# Mutating a minibinder against a Nocardia LysR family regulator

The target was a LysR family transcriptional regulator from Nocardia, possibly a single domain of it.

Target sequence: MRPDPLSNTSEPLNLYRLAQFLEVAEQLSFTRAARRLHITQQALSTSVRRLEKELGVTLFERTTRRVALTEAGRTLRDGSRTLLLASREVTVRTQRAGALQPL

Starting minibinder: MSLEEIEEEIREVEDELRDVGLELAEFMEFAEEEIRENGPTPENMAYIEIQLNAFKAAYDELMAEYRALLAKRAQ

Computed backbone of the complex, before any changes:
């Protein structure tokens, strides 16, 4: 069963996979993104293809000379930026709250 | 598996093979520039080898899947 990309999904998006996608979206290069993430380029490419299959959309267009985002890819890039920022904000707020009760 | 399902899987593998080729070309341009700028070092040659081995493994796996799908379609 595959979630409908235009509706509420039955499975939440994995933040780790979104971060991998976002690195490619920022670099517009699988080579540079994989190097920054310290994984093989094929591992990164596989992760992105799985995300594309889960969402039922194409996120990147590839040619002999470049990688570019599709419309769906730009939508996910902007959403991933927001989700990852929110995750960091929750982390910081939790750490501040915990400073009153340190380990 | 229906013929339609087999044909769709063939198209998917062909797309993946095309992507591997395009991504390898990007990597080779990076590797060539790295060697041009910094010369070959044990570190960058090992990195390049790891990457090329991963590309070869991905290509071999996709080709094996492709040949199996073609055989299945012919039945």
């Amino acid at each position: 069963m595959r979630p409908d990309p235009l509706s509420n999904t039955s499975e939440p998006l994995n933040l780790y996979r979104l971060a991998q996608f976002l690195e490619v979206a920022e670099q517009l290069s699988f080579t540079r993104a994989a190097r920054r993430l310290h994984i093989t380029q094929q591992a990164l490419s596989t992760s992105v293809r799985r995300l594309e299959k889960e969402l039922g959309v194409t996120l990147f267009e590839r040619t002999t000379r470049r990688v570019a985002l599709t419309e769906a890819g730009r939508t996910l890039r902007d959403g991933s930026r927001t989700l990852l920022l929110a995750s960091r904000e929750v982390t910081v707020r939790t750490q501040r709250a915990g400073a009153l009760q340190p380990l | 598996m229906s013929l339609e399902e087999i044909e769709e899987e063939i198209r998917e593998v062909e797309d993946e093979l095309r992507d591997v080729g395009l991504e390898l070309a990007e990597f080779m341009e990076f590797a060539e520039e790295e060697i041009r700028e910094n010369g070959p070092t044990p570190e960058n040659m090992a990195y390049i080898e790891i990457q090329l081995n991963a590309f070869k493994a991905a290509y071999d796996e996709l080709m094996a899947e492709y040949r199996a799908l073609l055989a299945k379609r012919a039945q």

All structures were computed, as was every verdict on whether a mutation helped, harmed or left binding unchanged; nothing was measured.

## 1. p.Glu23Ile

With p.Glu23Ile, in the binder's first helix, the modelled interaction got much weaker. In the parent, here the starting design, Glu23 formed a salt bridge with target Arg62 and hydrogen bonds with target Ser45 and the backbone of Gln41. The variant could not be placed reliably on the target. Isoleucine has neither charge nor hydrogen-bonding groups in its side chain, so it probably left this polar site unsatisfied.

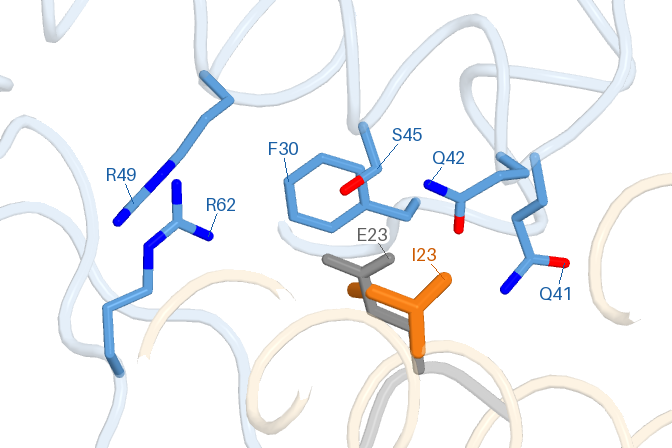
The p.Glu23Ile site, with the old side chain gray, the new one orange and target residues, including Gln41, Ser45 and Arg62, blue. Throughout, dashed lines are the polar contacts of just the one model drawn; the discussion ignores those that don't recur across predictions.

## 2. p.Val20Tyr, p.Glu26Ser, p.Phe27Gln and p.Ala58Gln

Combining p.Val20Tyr, p.Glu26Ser, p.Phe27Gln and p.Ala58Gln greatly weakened the modelled interaction. In the parent's first helix, Glu26 hydrogen-bonded to target Ser29 and lay against Thr31, while Val20 and Phe27 only grazed the target. Ala58, in the second helix, rested against target Gln42. Serine may have been too short to replace Glu26, but with no dependable model of the complex, no single mutation could be blamed.

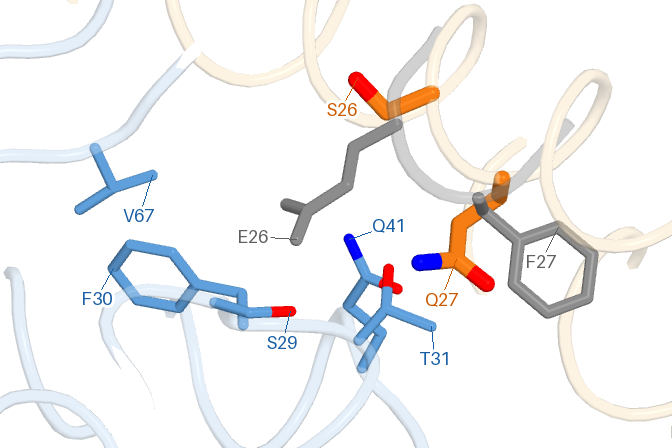
Mutations p.Glu26Ser and p.Phe27Gln, with target Ser29, Thr31 and Gln41.

## 3. p.Glu23Asp, p.Glu26His, p.Phe27His and p.Gln51Leu

The set p.Glu23Asp, p.Glu26His, p.Phe27His and p.Gln51Leu also made the modelled interaction far weaker. The parent's Gln51, in the second helix, sat against target Thr40 and hydrogen-bonded to the backbone of Gln41, a bond that a leucine side chain cannot make. Binder position 26 also lost its acid, whereas position 23 kept one. The variant's placement was uncertain, and the individual effects could not be separated.

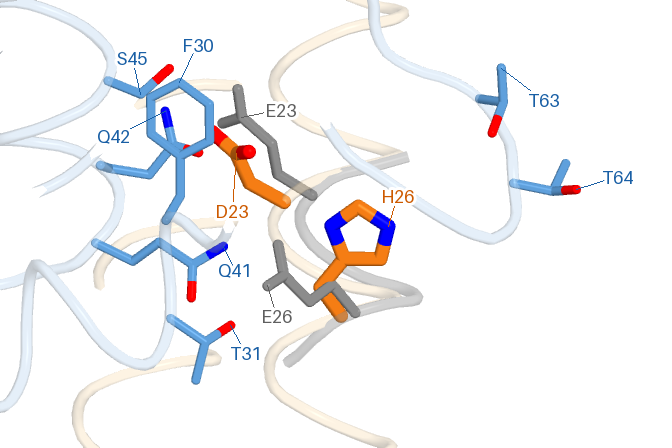
Mutations p.Glu23Asp and p.Glu26His, with target Thr31, Gln41 and Ser45.

## 4. p.Glu26Tyr

On its own, p.Glu26Tyr was enough to weaken the modelled interaction sharply. The parent's glutamate lay against target Ser29 and Thr31, two small hydroxyl-bearing residues, and hydrogen-bonded to the serine. No convincing complex emerged with tyrosine. Its rigid, neutral ring was probably a poor substitute for a flexible side chain ending in a carboxylate.

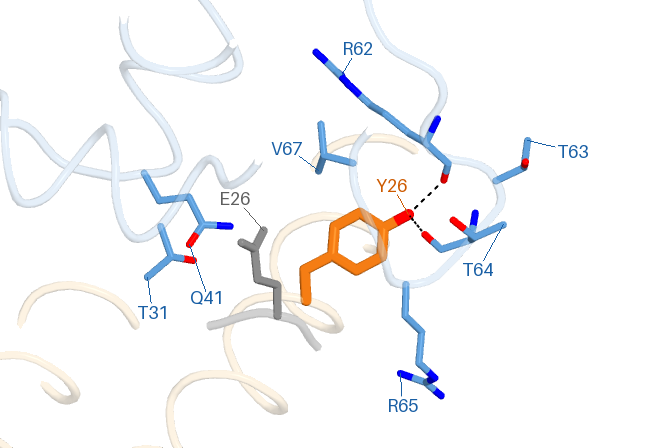
Mutation p.Glu26Tyr, with target Thr31, Gln41 and the segment from Arg62 to Arg65.

## 5. p.Ala54Leu

After p.Ala54Leu, in the second helix, the modelled interaction was much weaker. The methyl group of binder Ala54 had fitted against Thr40 in a target loop, and the leucine variant found no well-defined position. A likely explanation is that the helix approached too closely here to admit a larger side chain.

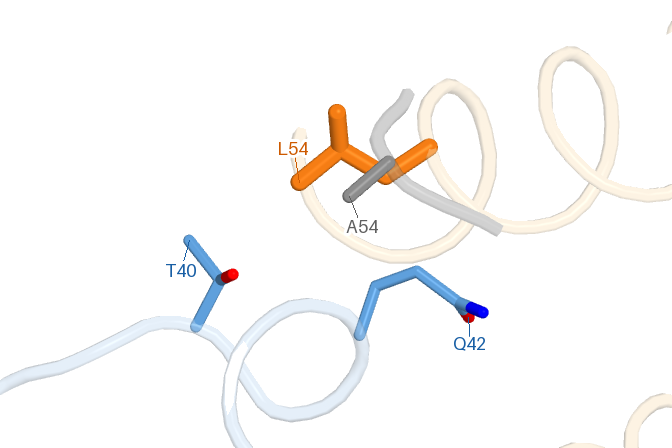
Mutation p.Ala54Leu, with target Thr40 and Gln42.

## 6. p.Glu23Val

The mutation p.Glu23Val left the modelled interaction far weaker than the parent's, with no trustworthy binding arrangement. Like isoleucine, valine offers no polar group to target Gln41, Ser45 or Arg62. Both residues also branch at the beta carbon, which helices tend to disfavor, so lost polarity and awkward shape may both have contributed.

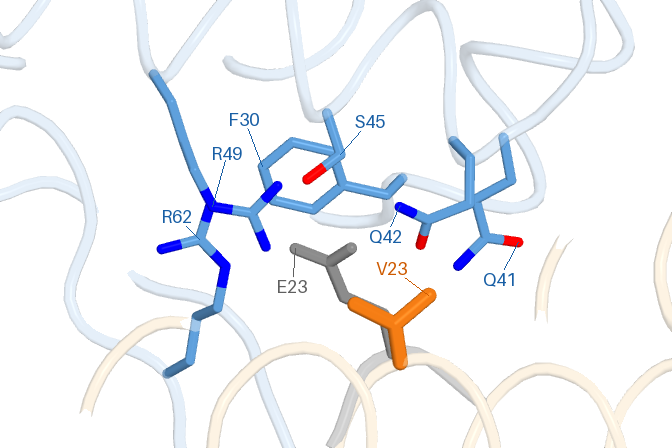
Mutation p.Glu23Val, with target Gln41, Ser45 and Arg62.

## 7. p.Glu12Ala, p.Leu22Asn, p.Phe30Leu and p.Gln51Pro

Together, p.Glu12Ala, p.Leu22Asn, p.Phe30Leu and p.Gln51Pro severely weakened the modelled interaction. In the parent, Glu12 formed a salt bridge with target Lys53, Leu22 leaned on the target loop beginning just after Arg62, and binder Phe30 covered target Thr31 and Arg35. Proline could also have distorted the second helix while removing the Gln51 hydrogen bond. The complex was too uncertain to show which loss mattered most.

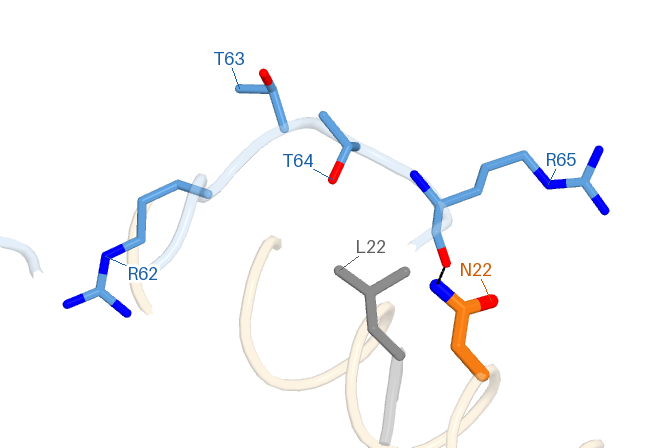
Mutation p.Leu22Asn, with target Arg62, Thr63, Thr64 and Arg65.

## 8. p.Leu22Ala

With p.Leu22Ala the modelled interaction got weaker, though less drastically than in the preceding variants. Binder Leu22 had nestled against target Arg62, Thr63 and Thr64, and the alanine variant could not be positioned with certainty. Alanine suits a helix well, so the loss of nonpolar bulk seemed the likelier cause. Even arginine and threonine present carbon surfaces for a large side chain to cover.

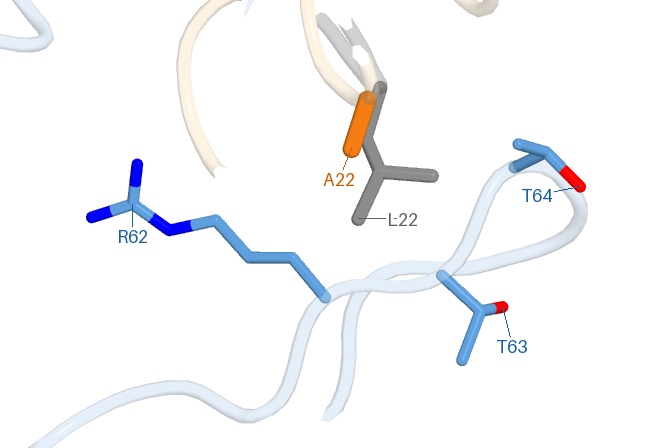
Mutation p.Leu22Ala, with target Arg62, Thr63 and Thr64.

## 9. p.Ala58Arg

Introducing p.Ala58Arg made the modelled interaction stronger, and this variant became the parent. Binder Arg58 lay against target Gln42, as alanine had, and made no salt bridge with the target. Elsewhere, binder Glu23 gained a hydrogen bond to the same Gln42. The longer side chain may have helped position that glutamine, an indirect benefit that the contacts suggested but did not establish.

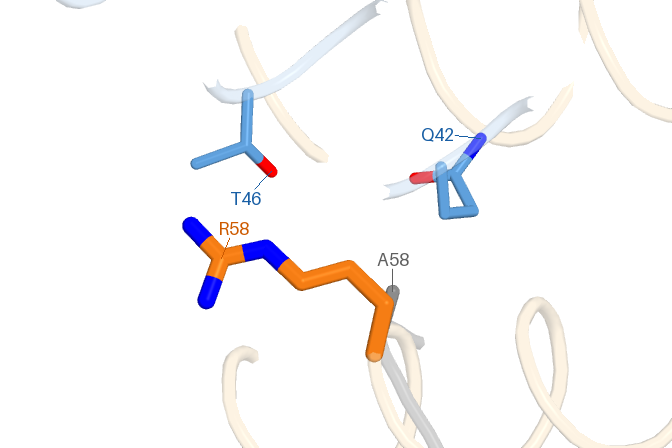
Mutation p.Ala58Arg, with target Gln42 and Thr46.

## 10. p.Glu23Asn

Under p.Glu23Asn the modelled interaction stayed about the same, so the parent was retained. Binder Asn23 preserved the hydrogen bonds to target Gln42, Ser45 and the Gln41 backbone, and replaced the Arg62 salt bridge with a hydrogen bond. Binder Glu26 gained bonds to target Gln41 and the backbone of target Phe30, while binder Asp19 lay less snugly against Arg62. Apparently position 23 could do without its charge if it still made hydrogen bonds.

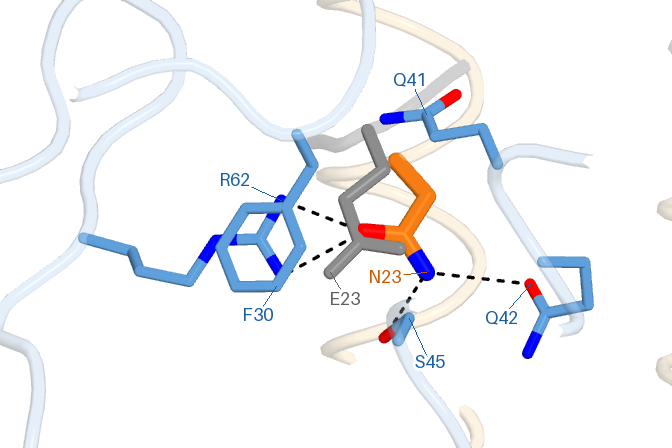
Mutation p.Glu23Asn, with target Gln41, Gln42, Ser45 and Arg62.

## 11. p.Glu23Asp

Made alone on the Arg58 parent, p.Glu23Asp strengthened the modelled interaction and was carried forward. Binder Asp23 kept the salt bridge to target Arg62 and the bonds to Ser45 and the Gln41 backbone, but no longer engaged Gln42 or target Phe30. Binder Glu26 gained hydrogen bonds to the Thr31 side chain and the backbones of target Phe30 and Thr31, although binder Asp19 and Leu22 lost some packing.

The shorter acid may have let the helix settle better while retaining its charge. This also suggested that the other mutations had weakened variant 3, although that variant had a different parent.

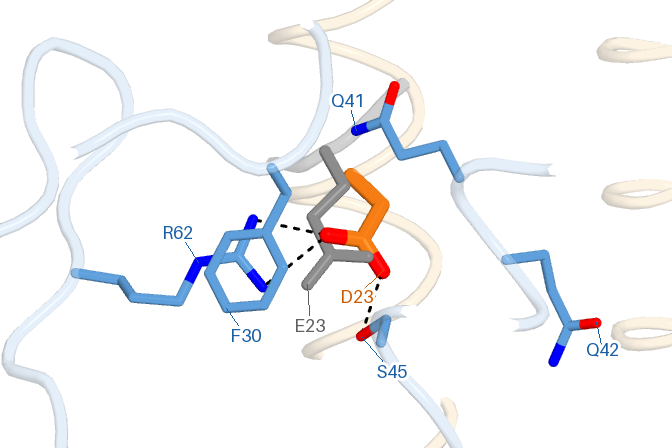
Mutation p.Glu23Asp, with target Phe30, Gln41, Ser45 and Arg62.

## 12. p.Arg18Glu, p.Phe30Val, p.Arg58Ala and p.Lys72Arg

When p.Arg18Glu, p.Phe30Val, p.Arg58Ala and p.Lys72Arg were combined, the modelled interaction became much weaker. Binder positions 18 and 72 made no lasting contact with the target before or after, and Ala58 still touched target Gln42. Binder Val30 reached target Thr31 but, unlike phenylalanine, not Arg35. Binder Glu26 also lost its bonds to the target backbone, and Phe55 lost contact with Gln42. The missing aromatic ring was a plausible cause, but it was not tested alone.

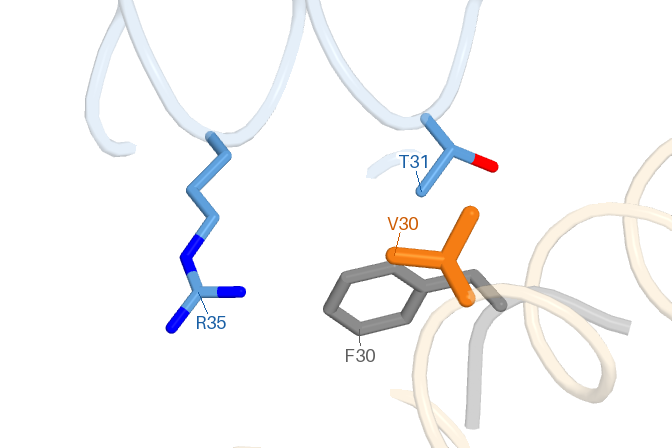
Mutation p.Phe30Val, with target Thr31 and Arg35.

## 13. p.Phe30Tyr

The modelled interaction was essentially unchanged by p.Phe30Tyr, and the mutation was not kept at this stage. Binder Tyr30 still covered target Thr31 and Arg35 and added a hydrogen bond to the arginine, while binder Leu22 regained contact with Thr63. The ring probably supplied most of the value here, since an exposed hydrogen bond often does little more than replace one with water.

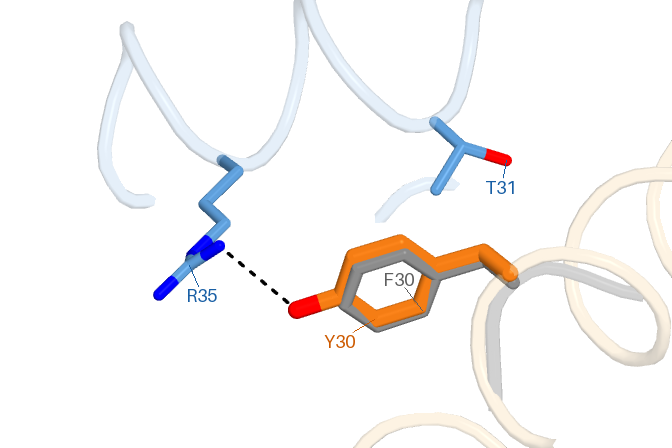
Mutation p.Phe30Tyr, with target Thr31 and Arg35.

## 14. p.Leu22Trp

With p.Leu22Trp, the modelled interaction held roughly level and the parent stayed in place. Leucine had touched target Arg62 and Thr64; tryptophan spread over Arg62, Arg65, Arg66 and Val67 and hydrogen-bonded to the Thr63 backbone. Binder Glu16 gained a salt bridge with target Arg49, but binder Asp23 traded the backbone of Gln41 for its side chain, and Glu26 lost its bonds to the target backbone. The gains and losses may have cancelled.

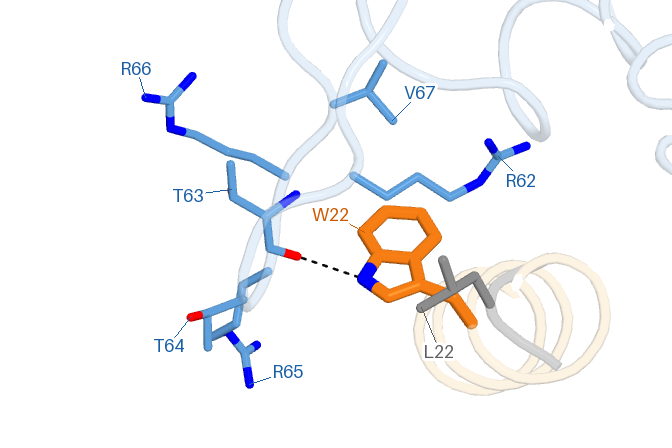
Mutation p.Leu22Trp, with the target segment from Arg62 to Val67.

## 15. p.Glu26Lys

The charge reversal p.Glu26Lys made the modelled interaction far weaker. The parent's Glu26 hydrogen-bonded to target Ser29 and Thr31 and to the backbones of target Phe30 and Thr31. Lysine cannot accept hydrogen bonds at its charged tip, and it brought positive charge toward an arginine-rich surface. No credible complex was obtained. Together with the tyrosine result, this suggested that the site wanted a compact hydrogen-bond acceptor such as a carboxylate.

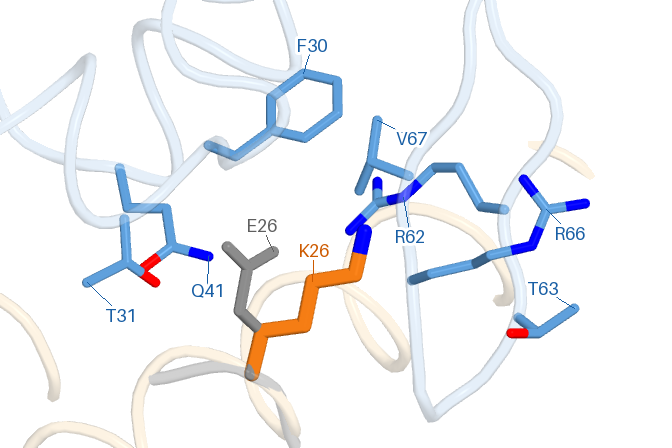
Mutation p.Glu26Lys, with target Phe30, Thr31, Arg62 and Arg66.

## 16. p.Tyr47Trp

In the second helix, p.Tyr47Trp left the modelled interaction about as strong as before and was not adopted. Binder Tyr47 had only brushed target Arg35, whereas tryptophan lay firmly against it. Binder Glu34 gained a salt bridge with Arg35 and binder Phe30 reached target Arg32, but binder Glu26 lost a hydrogen bond to Thr31. Extra contact at this edge brought no clear net benefit.

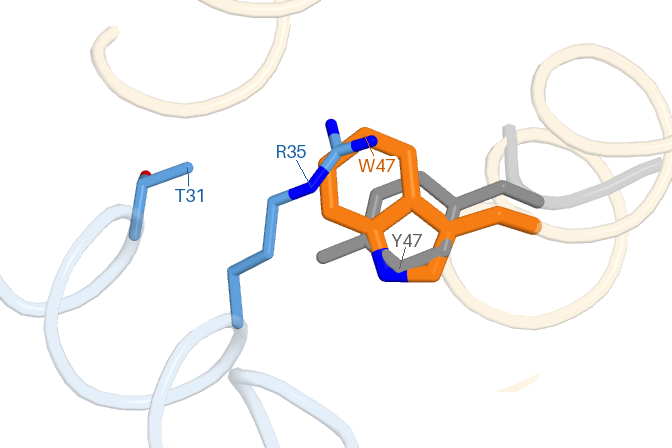
Mutation p.Tyr47Trp, with target Thr31 and Arg35.

## 17. p.Glu16Arg, p.Leu22Trp, p.Phe30Tyr and p.Arg58Ala

The combination of p.Glu16Arg, p.Leu22Trp, p.Phe30Tyr and p.Arg58Ala gave a stronger modelled interaction and became the parent. Binder Trp22 lay across target Arg62, Arg66 and Val67 and bonded to the Thr63 backbone, while Tyr30 added its hydrogen bond to target Arg35. Binder Asp19 regained packing against Arg62, Asp23 switched to the Gln41 side chain, and Glu26 lost its bonds to the target backbone. Binder Ala58 still touched target Gln42.

Binder Arg16 rested against target Arg49, as glutamate had, but now placed like charges close together, which did not readily explain a gain. Trp22 and Tyr30 had each been neutral alone, so the credit belonged to the set. The return to Ala58 showed that arginine was dispensable in this background.

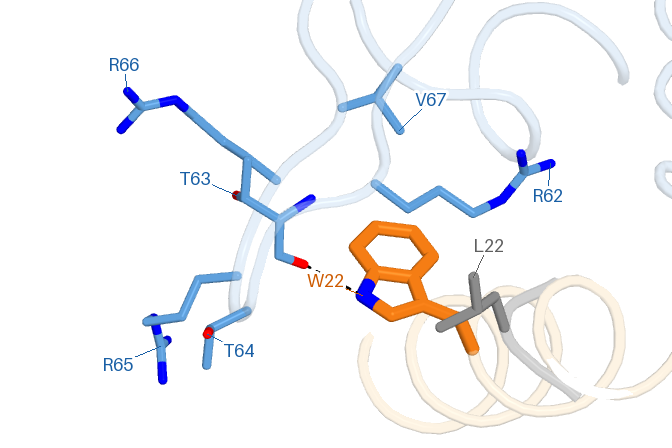
Mutation p.Leu22Trp, with target Arg62, Thr63, Arg66 and Val67.

## 18. p.Asp19Ala

Finally, p.Asp19Ala made the modelled interaction much weaker and was discarded. Binder Asp19, in the first helix, had formed salt bridges with target Arg49 and Arg62, whereas alanine made only glancing contact with them. Removing the carboxylate probably left these positive charges poorly compensated, especially with binder Arg16 nearby.

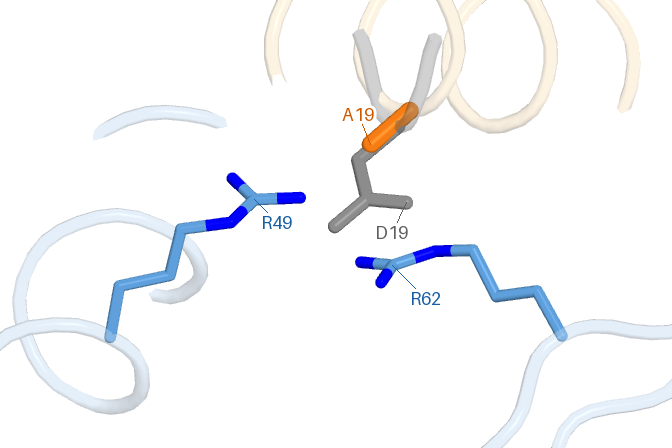
Mutation p.Asp19Ala, with target Arg49 and Arg62.

## The final design and what the predictions favor

Variant 17 was the best design, with a confidently modelled interface and far stronger predicted binding than the start. It carried p.Glu16Arg, p.Leu22Trp, p.Glu23Asp and p.Phe30Tyr.

Final minibinder: MSLEEIEEEIREVEDRLRDVGWDLAEFMEYAEEEIRENGPTPENMAYIEIQLNAFKAAYDELMAEYRALLAKRAQ

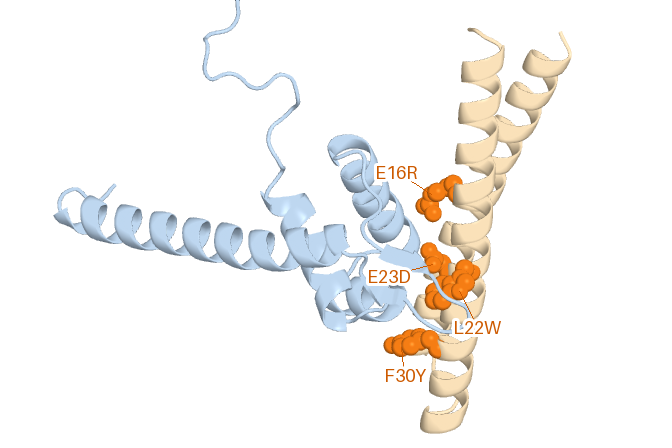
The final complex, with the target pale blue, the binder pale orange and side chains that differ from the start as orange spheres.

The predictions favored a first helix that presented acids to this basic, polar surface. Binder Asp19 paired with target Arg49 and Arg62, Asp23 with Gln41 and Arg62, and Glu26 with Ser29 and Thr31. At position 23, aspartate did best, and glutamate and asparagine were about equal. Binder Glu12 kept its salt bridge with target Lys53, though it was never tested alone.

Beside the acids, the models favored bulk: leucine or tryptophan at binder position 22, against target Arg62 and the adjoining loop, and phenylalanine or tyrosine at position 30, over target Thr31 and Arg35. In the second helix, Gln51, a small Ala54 and Phe55 met the target from Thr40 to Gln42, and position 58 accepted alanine or arginine depending on the background.

The predictions argued against alanine at binder position 19 or 22, branched nonpolar residues at 23, tyrosine or lysine at 26, and leucine at 54. Above all, they favored preserving the central polar network, since added contacts around it did not reliably strengthen the modelled interaction.